The target was an enoyl-CoA hydratase/isomerase family protein from Parvularcula. Its binding site was a mostly helical surface, where nonpolar patches lay among many charged side chains, especially arginines.

Target sequence: MPERPNVTDHCLLTHVDERGVATLTLNRPDVRNALDEELMRELTEHVVTYSRSQDVRLIVITGSEDAFSAGTDISWMEEMATDQPSVDARRLGNLLWQVRCCPKPTIARVNGAAIGAGLALAVACDISVSDDEAQFSLPAVRLGTLPAVLAPFMLDAVSPFVLRRYVLTGETFSADEARRVGFIHATCLGAQLDATVARFIDDLLMGGPLAQKEMKMLLNAYAHEPFNTGLIEGAAKISARIRKTNEAREGLAAYIEKRDPDWKR

The starting design, a minibinder of 76 residues: MREDEFEDELELLAEDMEFFLEFRLEMLLDIFEEFMESSDPEGREEFAEDFEYFLELFILQFELFIEEFERLEERR

This is the structural model for those sequences.
Amino acid sequence: MPERPNVTDHCLLTHVDERGVATLTLNRPDVRNALDEELMRELTEHVVTYSRSQDVRLIVITGSEDAFSAGTDISWMEEMATDQPSVDARRLGNLLWQVRCCPKPTIARVNGAAIGAGLALAVACDISVSDDEAQFSLPAVRLGTLPAVLAPFMLDAVSPFVLRRYVLTGETFSADEARRVGFIHATCLGAQLDATVARFIDDLLMGGPLAQKEMKMLLNAYAHEPFNTGLIEGAAKISARIRKTNEAREGLAAYIEKRDPDWKR
Amino acid sequence: MREDEFEDELELLAEDMEFFLEFRLEMLLDIFEEFMESSDPEGREEFAEDFEYFLELFILQFELFIEEFERLEERR
Repeated sequence: MPERPNVTDHCLLTHVDERGVATLTLNRPDVRNALDEELMRELTEHVVTYSRSQDVRLIVITGSEDAFSAGTDISWMEEMATDQPSVDARRLGNLLWQVRCCPKPTIARVNGAAIGAGLALAVACDISVSDDEAQFSLPAVRLGTLPAVLAPFMLDAVSPFVLRRYVLTGETFSADEARRVGFIHATCLGAQLDATVARFIDDLLMGGPLAQKEMKMLLNAYAHEPFNTGLIEGAAKISARIRKTNEAREGLAAYIEKRDPDWKR
Repeated sequence: MREDEFEDELELLAEDMEFFLEFRLEMLLDIFEEFMESSDPEGREEFAEDFEYFLELFILQFELFIEEFERLEERR
């Protein structure tokens, strides 16, 4: 049973609705949903589990109360600096990779501040929608540290020219600026956040789940490859294989018959 | 389910399994190498804990793929 945020001390709240929309709510509001060891483990395990669950069609990640996530917990970061310098970075990198490569669509519902690893979590999702009053930053240099693990995920969203400014200044920037430069996809008034996310969910539910998974895998594989004929042959093979699937046959049949395909019902 | 549909879906599942499990195995090997190269007892203990963390993720992922394969077999 999902637990209510105002009566639970669980660091991650989970709910799967009847359409298979899984909502993962970061729930450490007293520390603006900072990612400590427990929250990072819980989030990773749920993304892994939901990525293959029959009951889950897509994943929404959001924060409780006023923040999305303030990033890596400072107390945890300080602890790791004295004991295991690579552990927090490795676990964060794995989480972001798992989100980016998730075989199901992912949405970041950015309900408030998204800082450091919190911004990277939103960027790793396929679609990000923000409260227009949310604030963003990549402030590691202001602590004398580097957001090195975040860089591959950020460079997938924005050019090095864009990213250089924000990682070097550590400056806070607005949701409108984040959208304009490419860190997030959409902004809206806070009162419209759920409705805006629901519209993206509705559009995602119209697509075939397998086709969406294969498209994500293709995009991730090709994002940084120079164009060459091997890419064309690989893409043609994938296209041919997808057209033979039961999903593609159903989608084409439903279109010809002017009805909804099975996955929409 | 037609046999060619089963074979196509099985191929896609096998590719997913290879992609995710190979990533996790490479991670585990990298951690183990760091464990073997460490001369600091505290560092070695922390690498062992990190190895256990990713081993648990490997087992979780593997079990999920087995369950998915079993569901595919039931539709055959």

The binder lay against the site with two helices. Each variant was made from the parent sequence, the best design up to that point, and compared with it. All structures and effects came from computation and interface scoring rather than from experiment.

The first variant combined D to Y at position 8, M to Y at position 27 and R to L at position 71, and was inferior by the score. On the first helix, Y8 gained a hydrogen bond to the target's K244, and Y27 reached the target's N94 as well as R90. On the second, L71 still touched the target's Q54 but lost the arginine's hydrogen bond to the R52 backbone. That loss may have outweighed the gains.

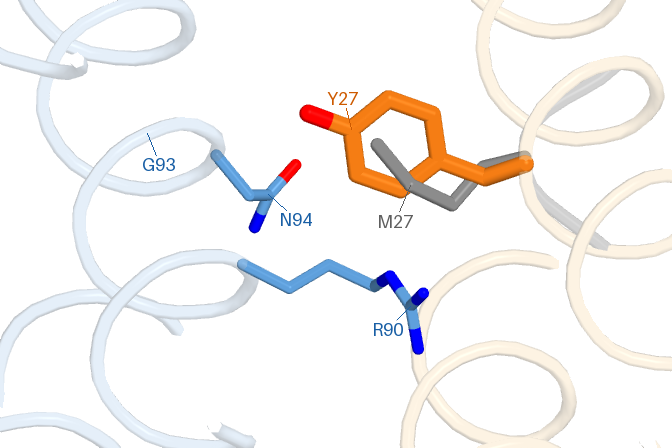
M to Y at position 27 near the target's R90 and N94, with the old side chain gray, the new one orange and target residues blue. Throughout, dashed lines are the polar contacts of just the one model drawn; the text counts only contacts that most of the models share.

Replacing E with D at position 5 and F with A at position 20 gave a far inferior score. D5 kept the salt bridge to the target's R249 but no longer rested on N246. The binder's F20, midway along the first helix, had lain against the target's W97 and C101, whereas alanine hardly reached W97. Removing the ring probably left this nonpolar patch poorly covered.

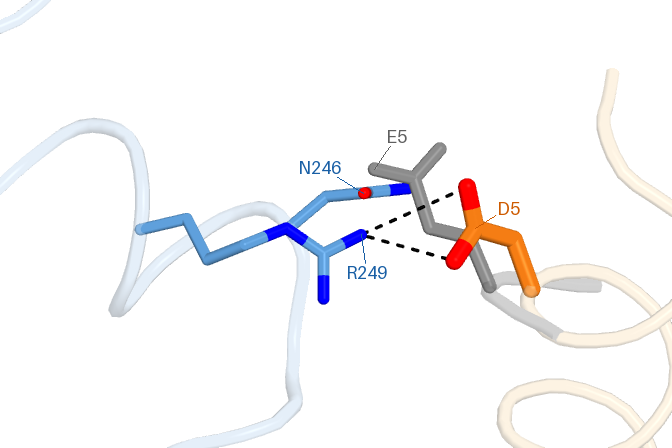
E to D at position 5, beside the target's N246 and R249.

E to Q at position 5 with F to R at position 20 was also far inferior by the score. The complex could not be modelled reliably, so the new contacts were unknown. Glutamine could not keep a salt bridge with the target's R249, and arginine brought charge to the patch at W97, but their effects were not separated.

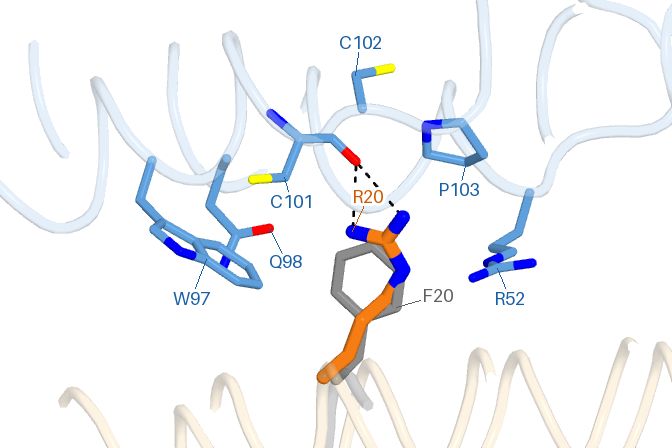
F to R at position 20, with the target's R52, W97 and C101.

A variant carrying E to D at position 5, F to E at position 20 and D to N at position 50 was inferior by the score. E20 traded the ring's packing for a salt bridge to the target's R52. On the second helix, D50 had paired with the target's R90 and R91, while neutral N50 hydrogen-bonded to S86 instead. The new polar contacts apparently did not repay these losses.

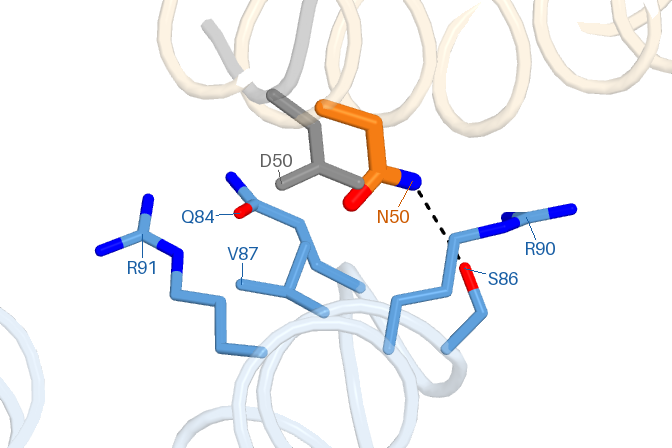
D to N at position 50, among the target's S86, R90 and R91.

E to T at position 46 and L to T at position 60 together scored as inferior. Both lay on the second helix. T46 made closer contact with the target's Q84, but T60 only grazed the target's V48, which leucine had covered. The shorter, more polar threonine was probably a poorer partner for valine.

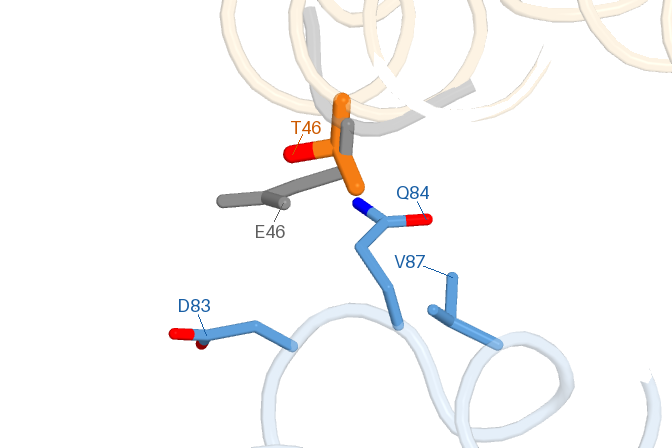
E to T at position 46, near the target's Q84 and V87.

With L to M at position 57 and E to R at position 68, the design was far inferior by the score and had no dependable placement. In the parent sequence, these second-helix residues had touched the target's T44 and formed a salt bridge with R52, respectively. Setting one arginine opposite another may have caused repulsion.

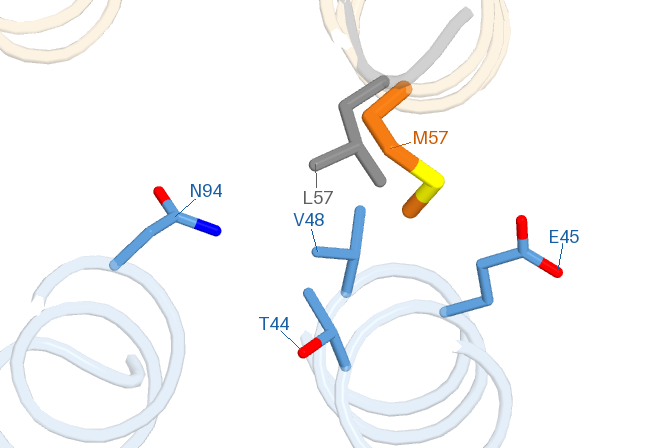
L to M at position 57, overlaid on the parent pose near the target's T44 and V48.

E to Y at position 9, D to T at position 16 and E to Y at position 68 made a far inferior variant by the score, with no trustworthy model. The binder's E9 had scarcely met the target, but D16 had formed salt bridges with the target's R52 and K213, and E68 with R52. Removing both acidic partners of R52 was a plausible cause.

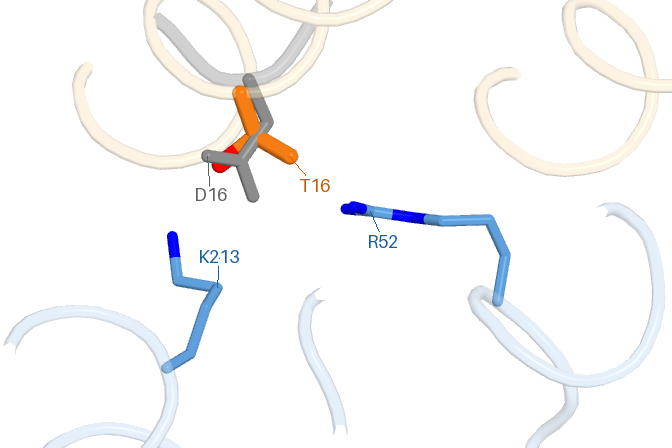
D to T at position 16, overlaid on the parent pose beside the target's R52 and K213.

The score was likewise far inferior for E to K at position 5 with L to E at position 57. No reliable pose emerged. Lysine reversed the charge facing the target's R249, and glutamate put an acid where leucine had met the target's T44, near E45. Either could have been unfavorable.

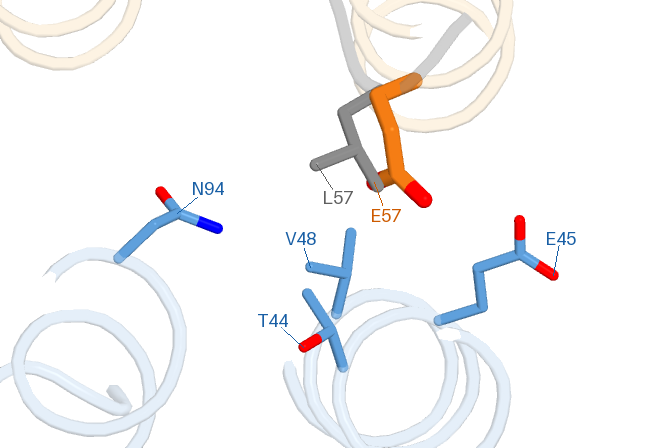
L to E at position 57, overlaid on the parent pose by the target's T44 and E45.

F to D at position 20, F to D at position 54 and R to G at position 71 were jointly far inferior by the score. D20 and G71 made no lasting contact with the target. On the second helix, F54 had lain across the target's R90, R91 and N94, whereas D54 only hydrogen-bonded to N94. Arginines offer packing surface as well as charge, so a ring may have suited this spot better than an acid.

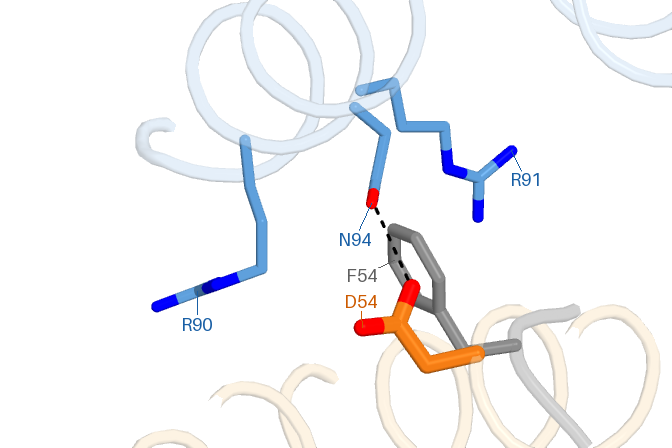
F to D at position 54, with the target's R90, R91 and N94.

Pairing F to L at position 23 with Y to F at position 53 proved far inferior by the score, and the binder could not be placed with confidence. F23, on the first helix, had touched the target's W97, and Y53, on the second, the target's R41 and R91. Both replacements were chemically mild, and the contacts did not explain so large a drop.

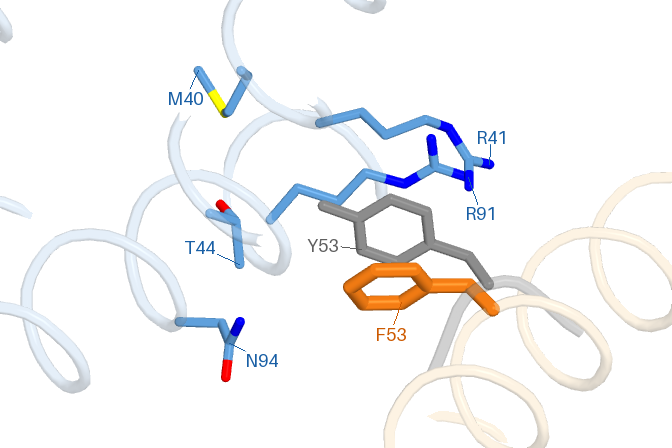
Y to F at position 53, overlaid on the parent pose near the target's R41 and R91.

The variant with E to Q at position 5, D to L at position 8 and E to Y at position 9 was superior by the score. Q5 gave up the salt bridge to the target's R249 but hydrogen-bonded to the backbone of K244 and N246. The acids at positions 8 and 9 had only brushed the surface. Now L8 lay against the target's R241, K244 and T245, while Y9 covered the target's L210 and T245 and hydrogen-bonded to the backbone of N246 and E247. The start of the first helix thus seemed better seated, though no single replacement could take the credit. All three entered the parent sequence.

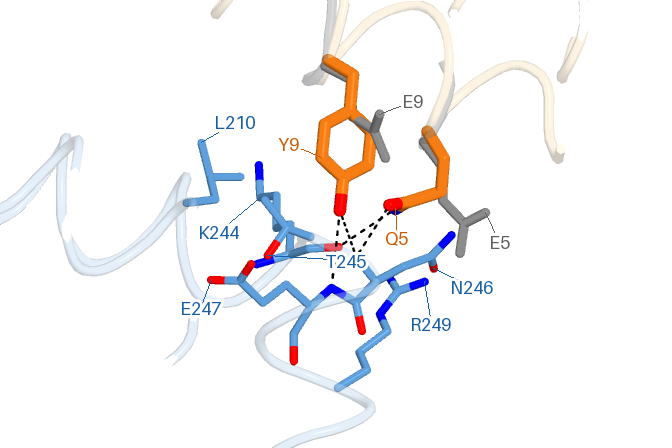
E to Q at position 5 and E to Y at position 9, with the target's L210, K244, N246 and E247.

F to D at position 54 plus E to Q at position 68 was inferior to this new parent sequence by the score. D54 again exchanged broad packing for a hydrogen bond to the target's N94. Q68 still reached the target's R52, but with a hydrogen bond in place of a salt bridge. Both exchanges could have weakened the predicted binding.

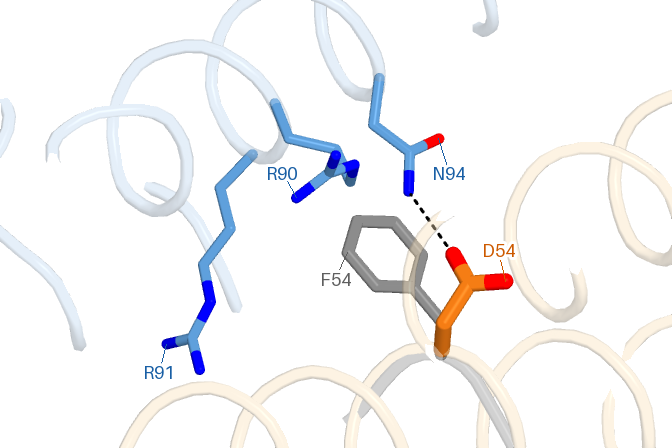
F to D at position 54, facing the target's R90, R91 and N94.

Combining D to Q at position 16, F to H at position 47 and Y to E at position 53 left the score far inferior and the pose uncertain. Position 16 lost the charge that had paired with the target's R52 and K213. The second helix also lost the rings that had met the target's Q84, R41 and R91, so several causes were possible.

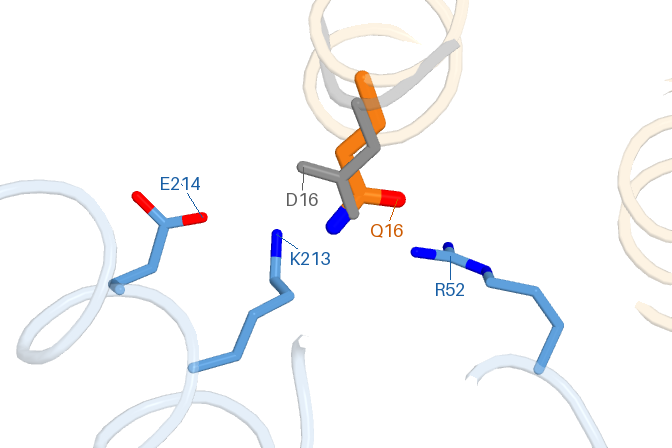
D to Q at position 16, overlaid on the parent pose with the target's R52, K213 and E214.

Q to N at position 5 with F to W at position 20 came out far inferior by the score. The shorter N5 kept a hydrogen bond to the target's N246 but lost contact with K244 and T245. W20 still met the target's W97 and C101 and added Q98, while the binder's E11 lost its salt bridge to the target's R241. The bulkier ring may have shifted the helix, although the contacts only partly explained the size of the drop.

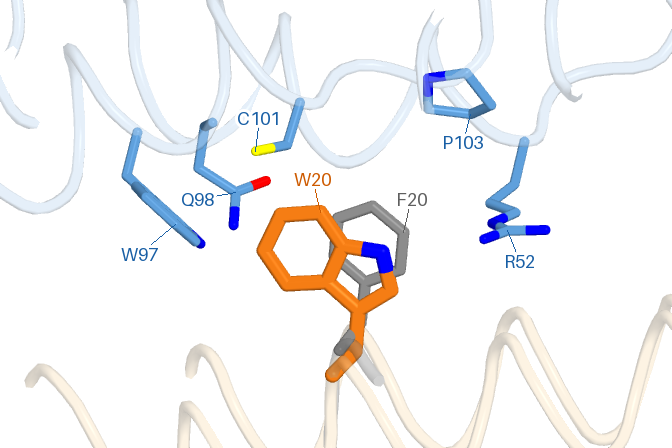
F to W at position 20, against the target's W97, Q98 and C101.

L to F at position 12 and R to Q at position 24 gave a superior score. On the first helix, L12 had touched the target's L210 and R241, and phenylalanine extended this to E214, I242 and T245. Q24 kept a hydrogen bond to the target's N94 but lost the one to Q98. The ring probably filled its space more fully, though removing a positive charge near an arginine-rich surface may also have helped. Both replacements were carried forward.

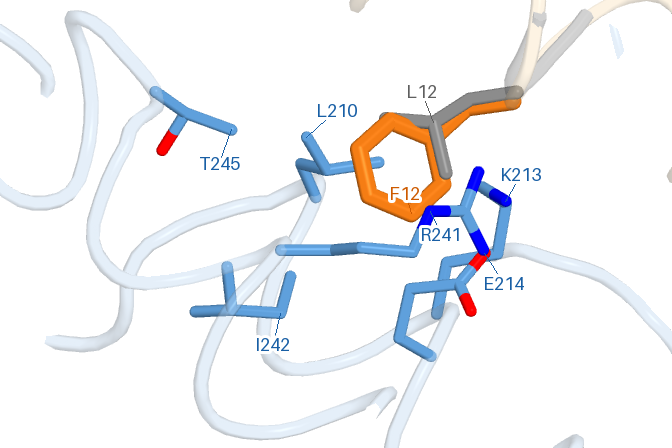
L to F at position 12, among the target's L210, R241, I242 and T245.

A variant with L to W at position 8 and F to M at position 23 was inferior by the score. W8 gained the target's R241 but left T245, and M23 still touched the target's W97. The binder's Y9 and Q24 each lost a hydrogen bond, and F12 parted from the target's T245, suggesting that the new side chains disturbed their neighbors.

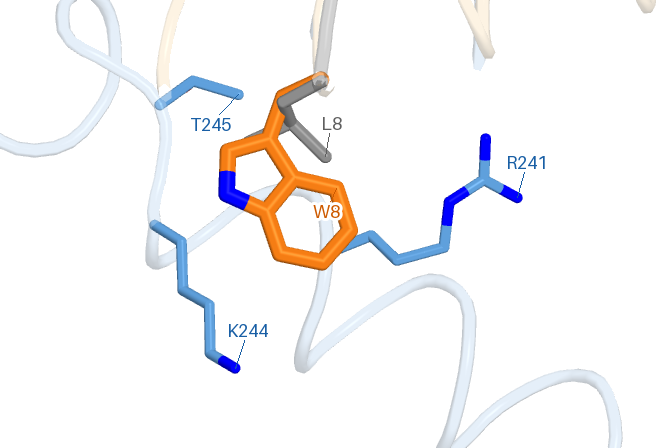
L to W at position 8, beside the target's R241, K244 and T245.

D to E at position 4, M to N at position 36 and E to D at position 68 left the score essentially unchanged and were not kept. On the first helix, E4 only just reached the target's R249, and position 36 stayed out of contact. D68 preserved the salt bridge with the target's R52, suggesting that charge mattered more there than length.

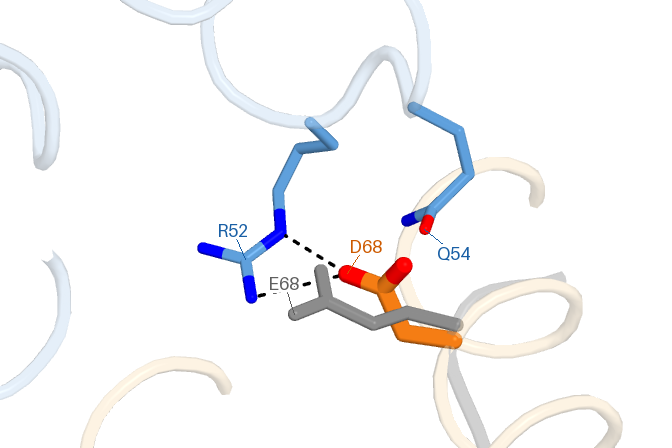
E to D at position 68, near the target's R52 and Q54.

The best design overall carried five replacements: E to Q at position 5, D to L at position 8, E to Y at position 9, L to F at position 12 and R to Q at position 24. It was far superior to the start by the score, and its interface was predicted with confidence.

Its sequence: MREDQFELYLEFLAEDMEFFLEFQLEMLLDIFEEFMESSDPEGREEFAEDFEYFLELFILQFELFIEEFERLEERR

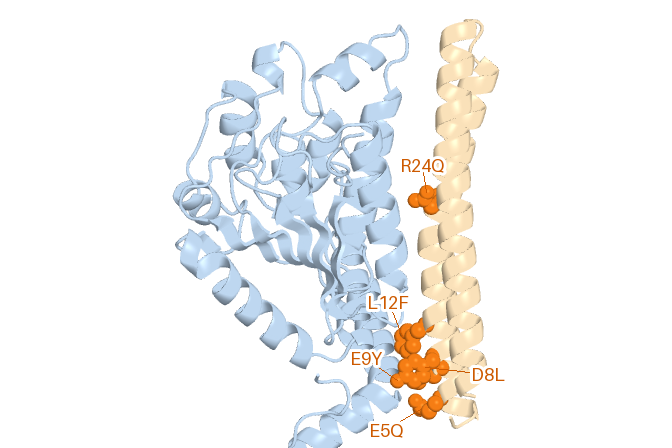
The whole final complex, with the target pale blue, the binder pale orange and the side chains that differ from the start as orange spheres.

The predictions favored a binder whose first helix covered the target's L210 and the stretch from R241 to E247. That meant glutamine at position 5 and tyrosine at 9 to hydrogen-bond with the target backbone, and leucine at 8 and phenylalanine at 12 for packing. Further along, the best design kept phenylalanines at 19, 20 and 23 around the target's W97, with glutamine at 24 facing N94. Its second helix set rings at 53 and 54 against target arginines, and leucines at 57 and 60 against the target's V48. Acids were favored at 16, 50 and 68, opposite the target's R52, K213, R90 and R91, with either acid serving at 68.

The predictions disfavored variants that neutralized or reversed those acids, made packing residues small or charged, or put tryptophan at position 8, and every variant that replaced the binder's F20 was inferior. Because replacements always came in groups, these preferences for individual positions remained inferences.